A glutamine in one of the target's helices stood out at this site, with three antibody residues gathered around it in the starting model. The target was a DUF3263 domain-containing protein from Branchiibius hedensis, and the binder was an antibody Fv. All structures and binding outcomes here were computed, and none was measured.

Target sequence: MSETRSNAESRPSMADLLAFERAWLGRRRDGAYDAAVRQEFGVTTVRHLQRVNALLDDPEAMALDPVTCRVLRSRRAAGMRQRG

Starting design: VH: EVQLQESGPSLVKPSQTLSLTCSVTGDYFDNGGFSWIRKFPGNKLEYMGYIRDDEDAVYHPSLKSRISITRDTSKNQYYLQLNSVTTEDTATYYCASNSRSVWGAGTTVTVSS VL: DIVLTQSPATLSVTPGDSVSLSCRASQSVGFFLHWYQQKSHESPRLLIKYTAVLASGIPSRFSGSGSGTDFTLSINSVETEDFGMYFCQQKFKPPYTFGGGTKLEIK

Predicted starting complex, target first:
Amino acid sequence: MSETRSNAESRPSMADLLAFERAWLGRRRDGAYDAAVRQEFGVTTVRHLQRVNALLDDPEAMALDPVTCRVLRSRRAAGMRQRG
Amino acid sequence: EVQLQESGPSLVKPSQTLSLTCSVTGDYFDNGGFSWIRKFPGNKLEYMGYIRDDEDAVYHPSLKSRISITRDTSKNQYYLQLNSVTTEDTATYYCASNSRSVWGAGTTVTVSS
Amino acid sequence: DIVLTQSPATLSVTPGDSVSLSCRASQSVGFFLHWYQQKSHESPRLLIKYTAVLASGIPSRFSGSGSGTDFTLSINSVETEDFGMYFCQQKFKPPYTFGGGTKLEIK
């Protein structure tokens, strides 16, 4: 079965996800962020953040954009410490 | 792959309402939203507005009083309605998929007596 | 509205030349600057998103750079298929706006 080729064509690349997140680093993640995620990637923010979280565990992401990865990893760690 | 096709009248009289349809076929596009853009004579592009899968439309402020962008999810169609047109609305009209960055071929509309 | 000013209006080049196209914004748009190509009788095609990321299927001879207010699209070794119009677009804040375009034509 080669369903992965069809899914790969519809999924954003690691570079696309990082470029988007880099552009948003200086902006609040509010309703405008949610709208931008829907507009740019066609998925919910929850699914988008799952994709971003998964890429942060991939060493290739650090090679592509280490600054963005470090900021996002720091935010992920801070969220875990704050446990809501 | 997603494919987009605009349809509607090629000639509209001043003061009438311009109504265009964007028909969408192909890939997964349920959630990404669609935009309407127009290109005037002289190659000036204007982003007219967009609509999302939740049907919350956002419009260019200069058009807000006379534009409506809607969808019919059962037909995979998106609609542009522009009221009270003038000759300055003569343009090629495109619909575009936001998440796929794909544009339709465009449809030229002339507003003339 | 954020005004995007593209220069030059027309670039006449021979295939094989390398060129740079300028887009300047009236206020900062961060990295929210995209580039489109439109050939005669075709719809616009996304080339570059977020200043510098090549869209899917775009040849590596295209590249983008800049931030804030000054942006550049570069074409290394222009090919005959590259002639046409080039537009920049900001998606930093509504209303989203386009530049006036640069025509790339054969000398």

Each variant was built on the incumbent, the best design up to that point. Antibody residues are marked VH or VL, and unmarked residues belong to the target. Numbering runs sequentially along each chain.

The first variant changed VL lysine 91 to serine, where the lysine had formed a salt bridge with the target's Glu40. Predicted binding was sharply reduced, and the model could not place the antibody reliably. A short, neutral serine probably could not replace the charge pairing.

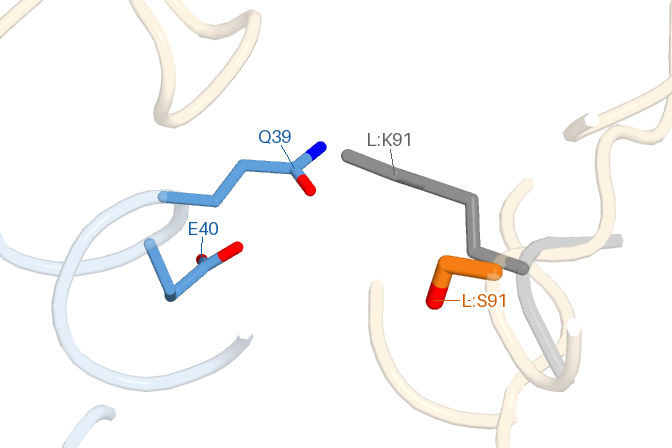
VL lysine 91 to serine beside Gln39 and Glu40, with the old side chain gray, the new one orange and target residues blue. Throughout, dashed lines are the polar contacts of just the one model drawn; some don't hold up in repeat predictions, and the text doesn't count them.

Next came VL phenylalanine 32 to valine. The ring had rested against Ala23, Trp24 and Arg27. The predicted effect was negative. Valine only grazed Ala23, apparently too small to cover the same surface.

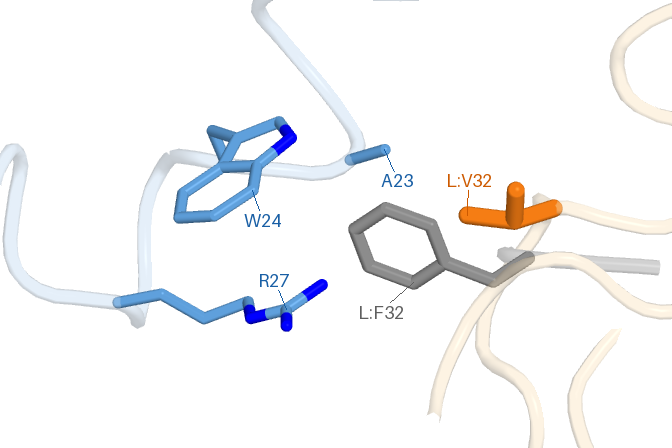
VL phenylalanine 32 to valine, with target Ala23, Trp24 and Arg27.

VL phenylalanine 32 to methionine replaced the same ring, alongside VH asparagine 31 to alanine at a contact with Gly42. Predicted binding was reduced. Alanine still met Gly42, but methionine kept only Ala23. VL Phe31 and VL Tyr50 both lost contact with Ala23, although VL Lys49 gained packing against Asp16. Loss of the ring was a plausible cause, but the two changes were not separated.

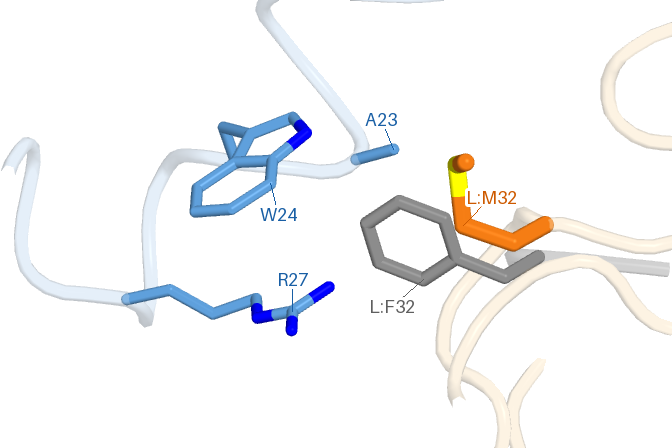
VL phenylalanine 32 to methionine, with target Ala23, Trp24 and Arg27.

Another variant paired VH tyrosine 50 to glutamate with VH serine 99 to threonine. The tyrosine had brushed Gln39, the site's central glutamine, while the serine had shared a backbone-to-backbone hydrogen bond with it and touched Phe41. The pair had a negative predicted effect. Glutamate hydrogen-bonded to Gln39, but threonine merely leaned on it, and the antibody shifted. VH Tyr47 lost its bond to Gln39 and VH Asn31 left Gly42, so the new bond seemed too little compensation.

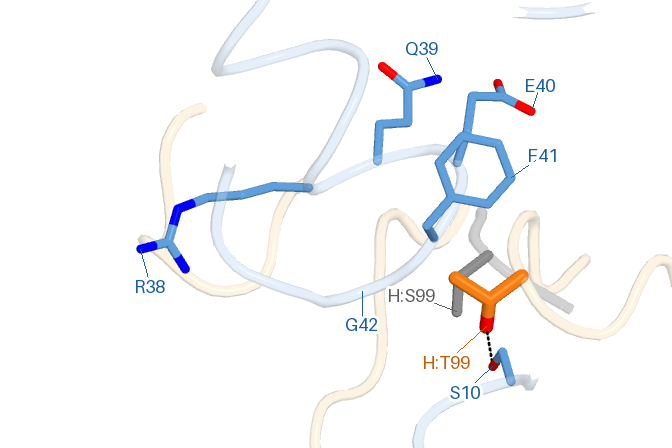
VH serine 99 to threonine, with target Gln39, Glu40 and Phe41.

VH asparagine 31 to aspartate, beside Gly42, was then combined with VL tyrosine 50 to tryptophan. This tyrosine had covered Ala19, Phe20 and Ala23 and hydrogen-bonded to Glu40. The predicted effect was strongly negative, and no dependable complex emerged. Tryptophan, bulkier and without a hydroxyl, may have fitted that helical surface poorly.

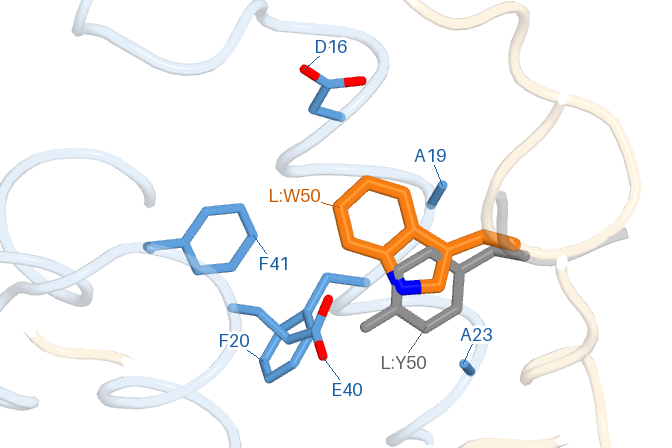
VL tyrosine 50 to tryptophan, with target Ala19, Phe20, Ala23 and Glu40.

Four changes arrived together: VH glycine 32 to alanine, VH tyrosine 50 to alanine, VL phenylalanine 32 to threonine and VL tyrosine 50 to glutamine. The VH residues had made glancing contacts around Gln39, while both VL rings had lain against Ala23 and its neighbours. Predicted binding was greatly reduced, and the antibody's position became uncertain. Removing three rings at once probably cost too much packing.

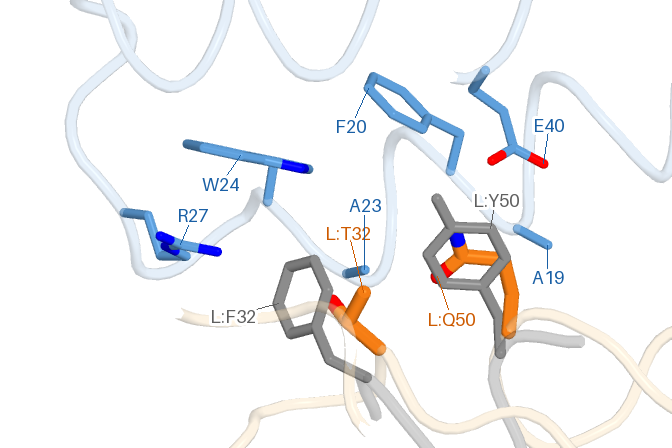
VL tyrosine 50 to glutamine and VL phenylalanine 32 to threonine, with target Phe20, Ala23 and Trp24.

The next variant combined VH arginine 100 to lysine with VL phenylalanine 31, VL lysine 91 and VL phenylalanine 92 each to leucine. The arginine had touched Ser10, the lysine had paired with Glu40, and the rings had covered Arg22, Ala23 and Arg27 between them. A large negative predicted effect followed, with no trustworthy contacts to inspect. Losing the Glu40 salt bridge could have been enough, judging by the first variant.

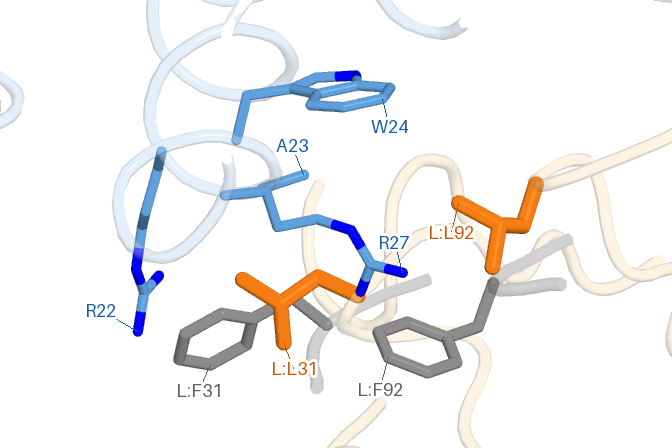
VL phenylalanines 92 and 31 to leucine, with target Arg22, Ala23, Trp24 and Arg27.

VL phenylalanine 32 to asparagine and VL tyrosine 50 to leucine replaced two of the rings that met at Ala23. Predicted binding was much reduced, and the model found no convincing arrangement. Leucine is hydrophobic but lacks tyrosine's flat face and hydroxyl, which may have mattered here.

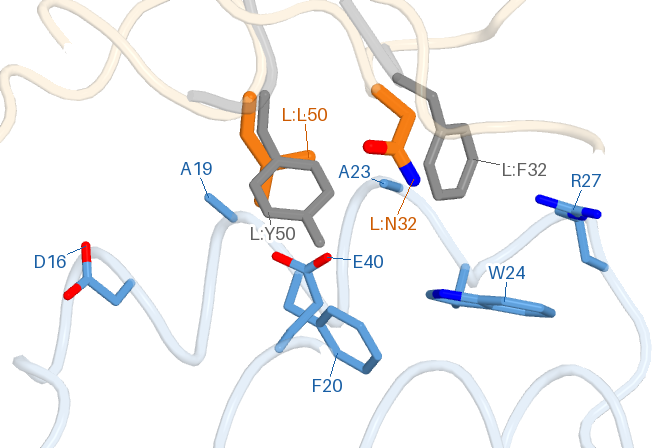
VL tyrosine 50 to leucine and VL phenylalanine 32 to asparagine, with target Phe20, Ala23, Trp24 and Glu40.

VH aspartate 53 to serine altered a residue that had formed a salt bridge with Arg38. Predicted binding improved, and this variant became the incumbent. Serine only skimmed Arg38, so its own contacts did not explain the gain. This salt bridge appeared dispensable.

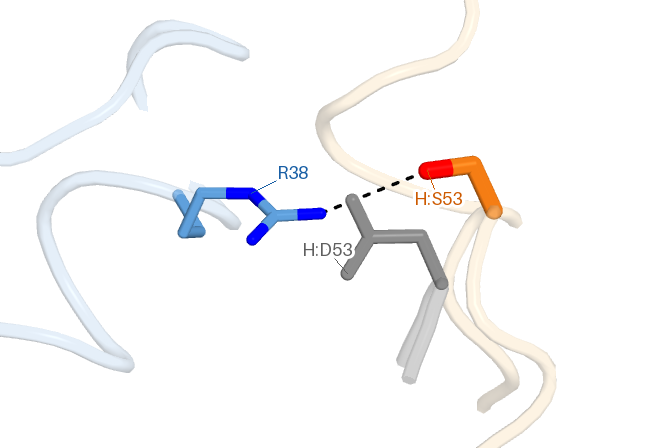
VH aspartate 53 to serine, with target Arg38.

On that background, VH arginine 52 to tryptophan accompanied VH serine 101 to threonine. The arginine had lain against Arg38 despite their shared positive charge, and the serine had no stable partner. The predicted effect was negative. Tryptophan met Ala35 instead, threonine found no partner, and VL Tyr50 lost contact with Ala23. Arginines can stack their flat ends together, so the original pairing may have been useful.

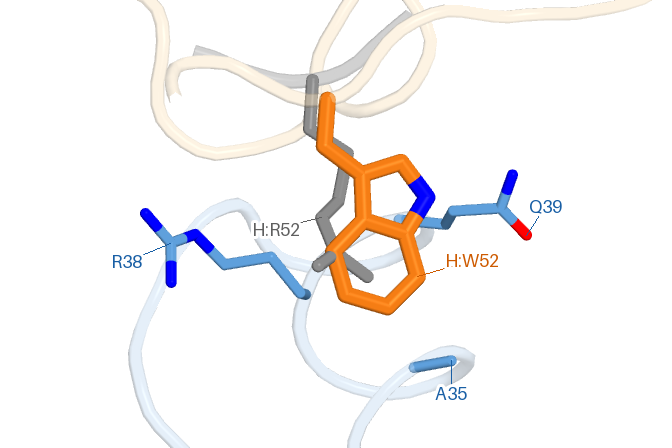
VH arginine 52 to tryptophan, with target Ala35, Arg38 and Gln39.

VH asparagine 31 to glutamine lengthened a residue that by then had a backbone hydrogen bond to Arg38 as well as its Gly42 contact. Predicted binding was essentially unchanged, and the incumbent stayed. Glutamine kept only the Gly42 contact, suggesting that the bond contributed little.

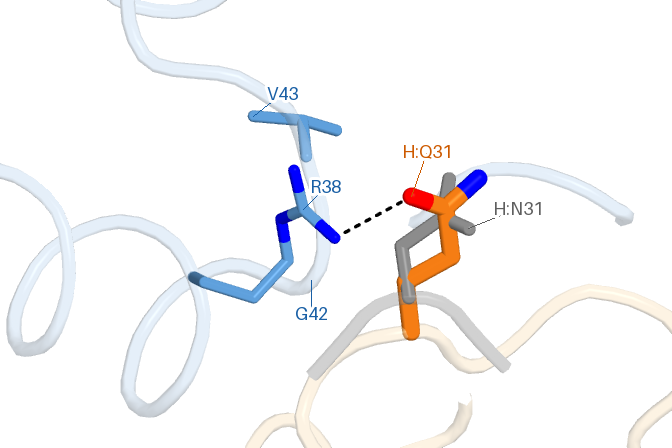
VH asparagine 31 to glutamine, with target Arg38, Gly42 and Val43.

VH aspartate 54 to glutamine neutralized a side chain at the fringe of Arg38. The predicted effect was about neutral, and the change was not kept. Glutamine made no lasting contact, as might be expected at the edge of an interface.

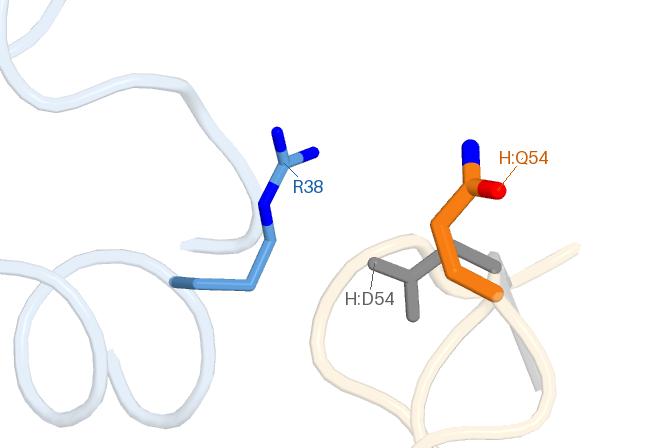
VH aspartate 54 to glutamine, with target Arg38.

VH asparagine 31 to aspartate returned, this time with VH asparagine 98 to serine. The first asparagine had contacted Arg38 and Gly42, the second Gln39. Together the changes had a positive predicted effect, and both entered the incumbent. Aspartate lay against Arg38 and formed a salt bridge with it, while serine preserved the Gln39 contact. The new charge pair was a plausible explanation, though neither change was tested alone.

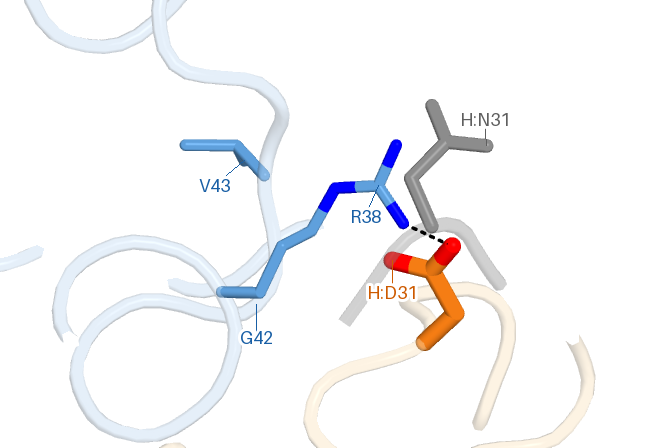
VH asparagine 31 to aspartate, with target Arg38, Gly42 and Val43.

A variant confined to VL changed phenylalanine 32 to asparagine, alanine 52 to aspartate, phenylalanine 92 to tyrosine and proline 94 to glutamine. VL Phe32 had covered Ala23, Trp24 and Arg27, and VL Phe92 had held Arg27 through packing and a backbone hydrogen bond. The other two had no regular contacts. Predicted binding was improved, and all four changes were carried forward.

VL Asp52 formed a salt bridge with Arg22, and VL Tyr92 kept both Arg27 interactions. VL Asn32 only grazed the target, while VL Gln94 found no steady partner. VH Ser35 gained a hydrogen bond to Gln39, and VL Tyr50 a backbone hydrogen bond to Arg22. These additions may have outweighed the missing ring at VL position 32.

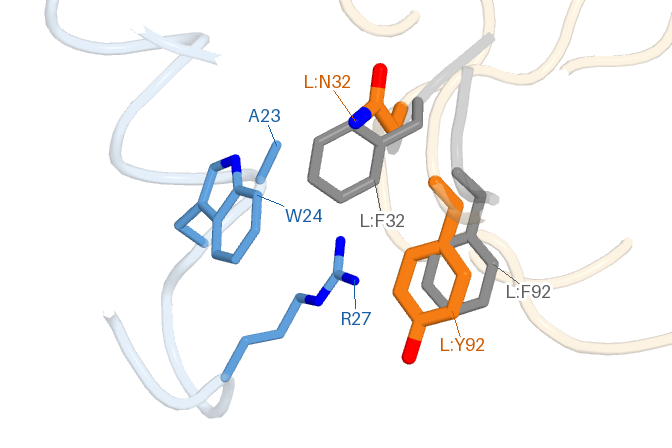
VL phenylalanine 32 to asparagine and VL phenylalanine 92 to tyrosine, with target Ala23, Trp24 and Arg27.

VH glycine 33 to serine added a side chain where there had been no consistent target contact. This reduced predicted binding. Serine pressed against Gln39, but VH Ser35 lost its bond there and VH Arg52 left Arg38. Elsewhere, VL Val53 met Ala19 and VH Asp27 approached the like-charged Glu9. Glycine had probably left room for its neighbours to reach their partners.

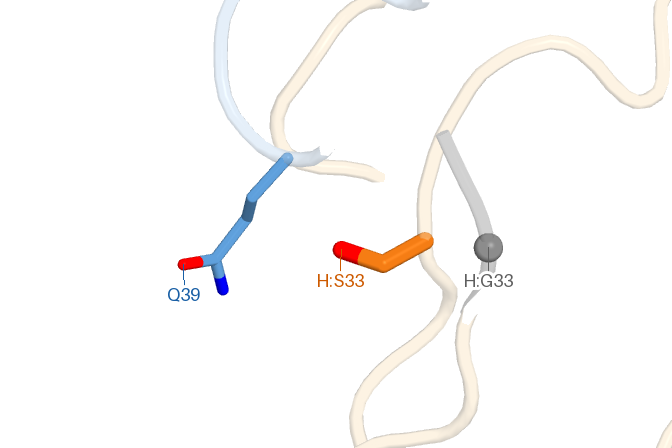
VH glycine 33 to serine, with target Gln39.

Another VL set comprised phenylalanine 31 to tryptophan, tyrosine 50 to phenylalanine, aspartate 52 to glycine and tyrosine 92 to glycine. The first three residues had all contacted Arg22, and the fourth Arg27. The predicted effect was strongly negative, leaving no reliable model of the complex. Giving up a salt bridge and the ring against Arg27 probably contributed, though no single change could be blamed.

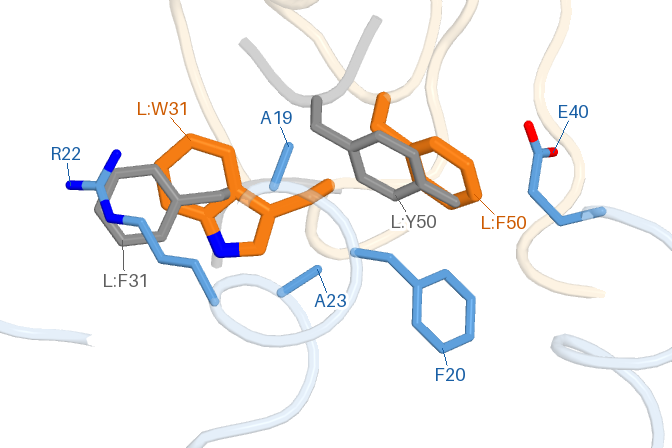
VL tyrosine 50 to phenylalanine and VL phenylalanine 31 to tryptophan, with target Ala19, Phe20, Arg22 and Ala23.

VH arginine 52 to tryptophan and VH serine 99 to asparagine were joined by VL aspartate 52 to tryptophan and VL tyrosine 92 to serine. The old residues had engaged Arg38, Gln39 with Phe41, Arg22 and Arg27, respectively. Predicted binding was severely reduced. The antibody shifted, losing the salt bridge and backbone bond to Arg22 and the bonds from VH positions 35 and 99 to Gln39. VH Trp52 lay against Arg38 and Gln39, VL Ser92 hydrogen-bonded to Arg27, and VH Arg100 paired with Glu40, but these contacts apparently could not make up the loss.

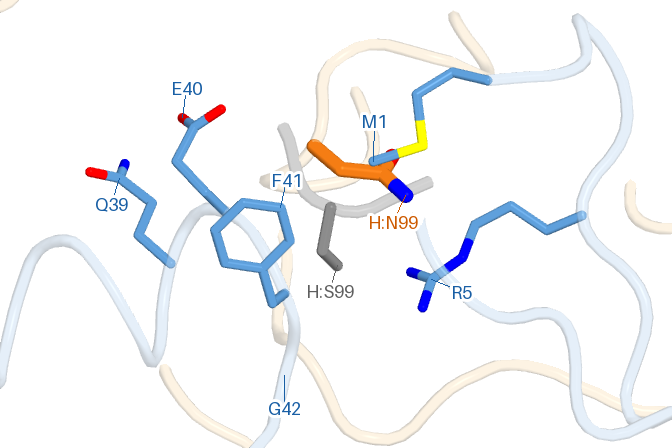
VH serine 99 to asparagine, with target Gln39, Glu40 and Phe41.

The best design overall therefore carried VH Asp31, Ser53 and Ser98, together with VL Asn32, Asp52, Tyr92 and Gln94. Its predicted binding was greatly improved over the start, and its interface was modelled with confidence.

Final design: VH: EVQLQESGPSLVKPSQTLSLTCSVTGDYFDDGGFSWIRKFPGNKLEYMGYIRSDEDAVYHPSLKSRISITRDTSKNQYYLQLNSVTTEDTATYYCASSSRSVWGAGTTVTVSS VL: DIVLTQSPATLSVTPGDSVSLSCRASQSVGFNLHWYQQKSHESPRLLIKYTDVLASGIPSRFSGSGSGTDFTLSINSVETEDFGMYFCQQKYKQPYTFGGGTKLEIK

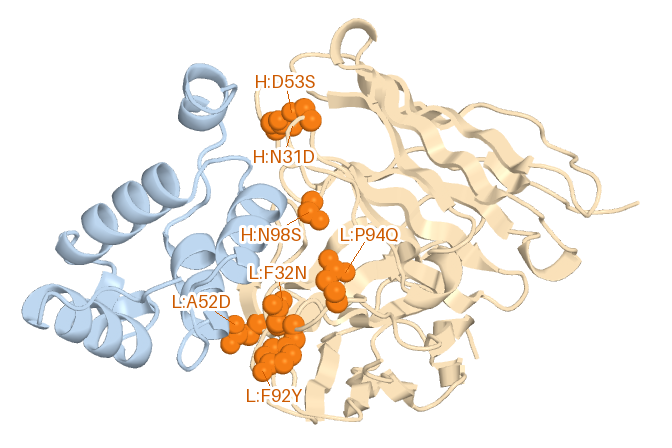
The final complex, with the target pale blue, the binder pale orange and side chains that differ from the start as orange spheres.

For this target, the predictions favored opposite charges in specific places: VL Lys91 at Glu40, VL Lys49 at Asp16, VL Asp52 at Arg22 and VH Asp31 at Arg38. Around Gln39, they favored hydrogen bonds from VH Ser35, VH Tyr47 and the backbone of VH Ser99, with VH Gly33 leaving room. Aromatic rings supplied much of the packing, with VL Tyr50 across Ala19, Phe20 and Ala23, VL Phe31 on Arg22 and Ala23, and phenylalanine or tyrosine at VL position 92 against Arg27.

They disfavored removing VL Lys91 or crowding Gln39. Every variant that replaced VL Tyr50, VH Arg52 or VH Ser99 also lost ground, though always with other changes present, and the ring at VL position 32 was given up successfully only when new contacts formed elsewhere. Charge alone was an incomplete guide: beside Arg38, the predictions tolerated VH Arg52 and preferred a small, neutral serine at VH position 53 to a salt-bridging aspartate.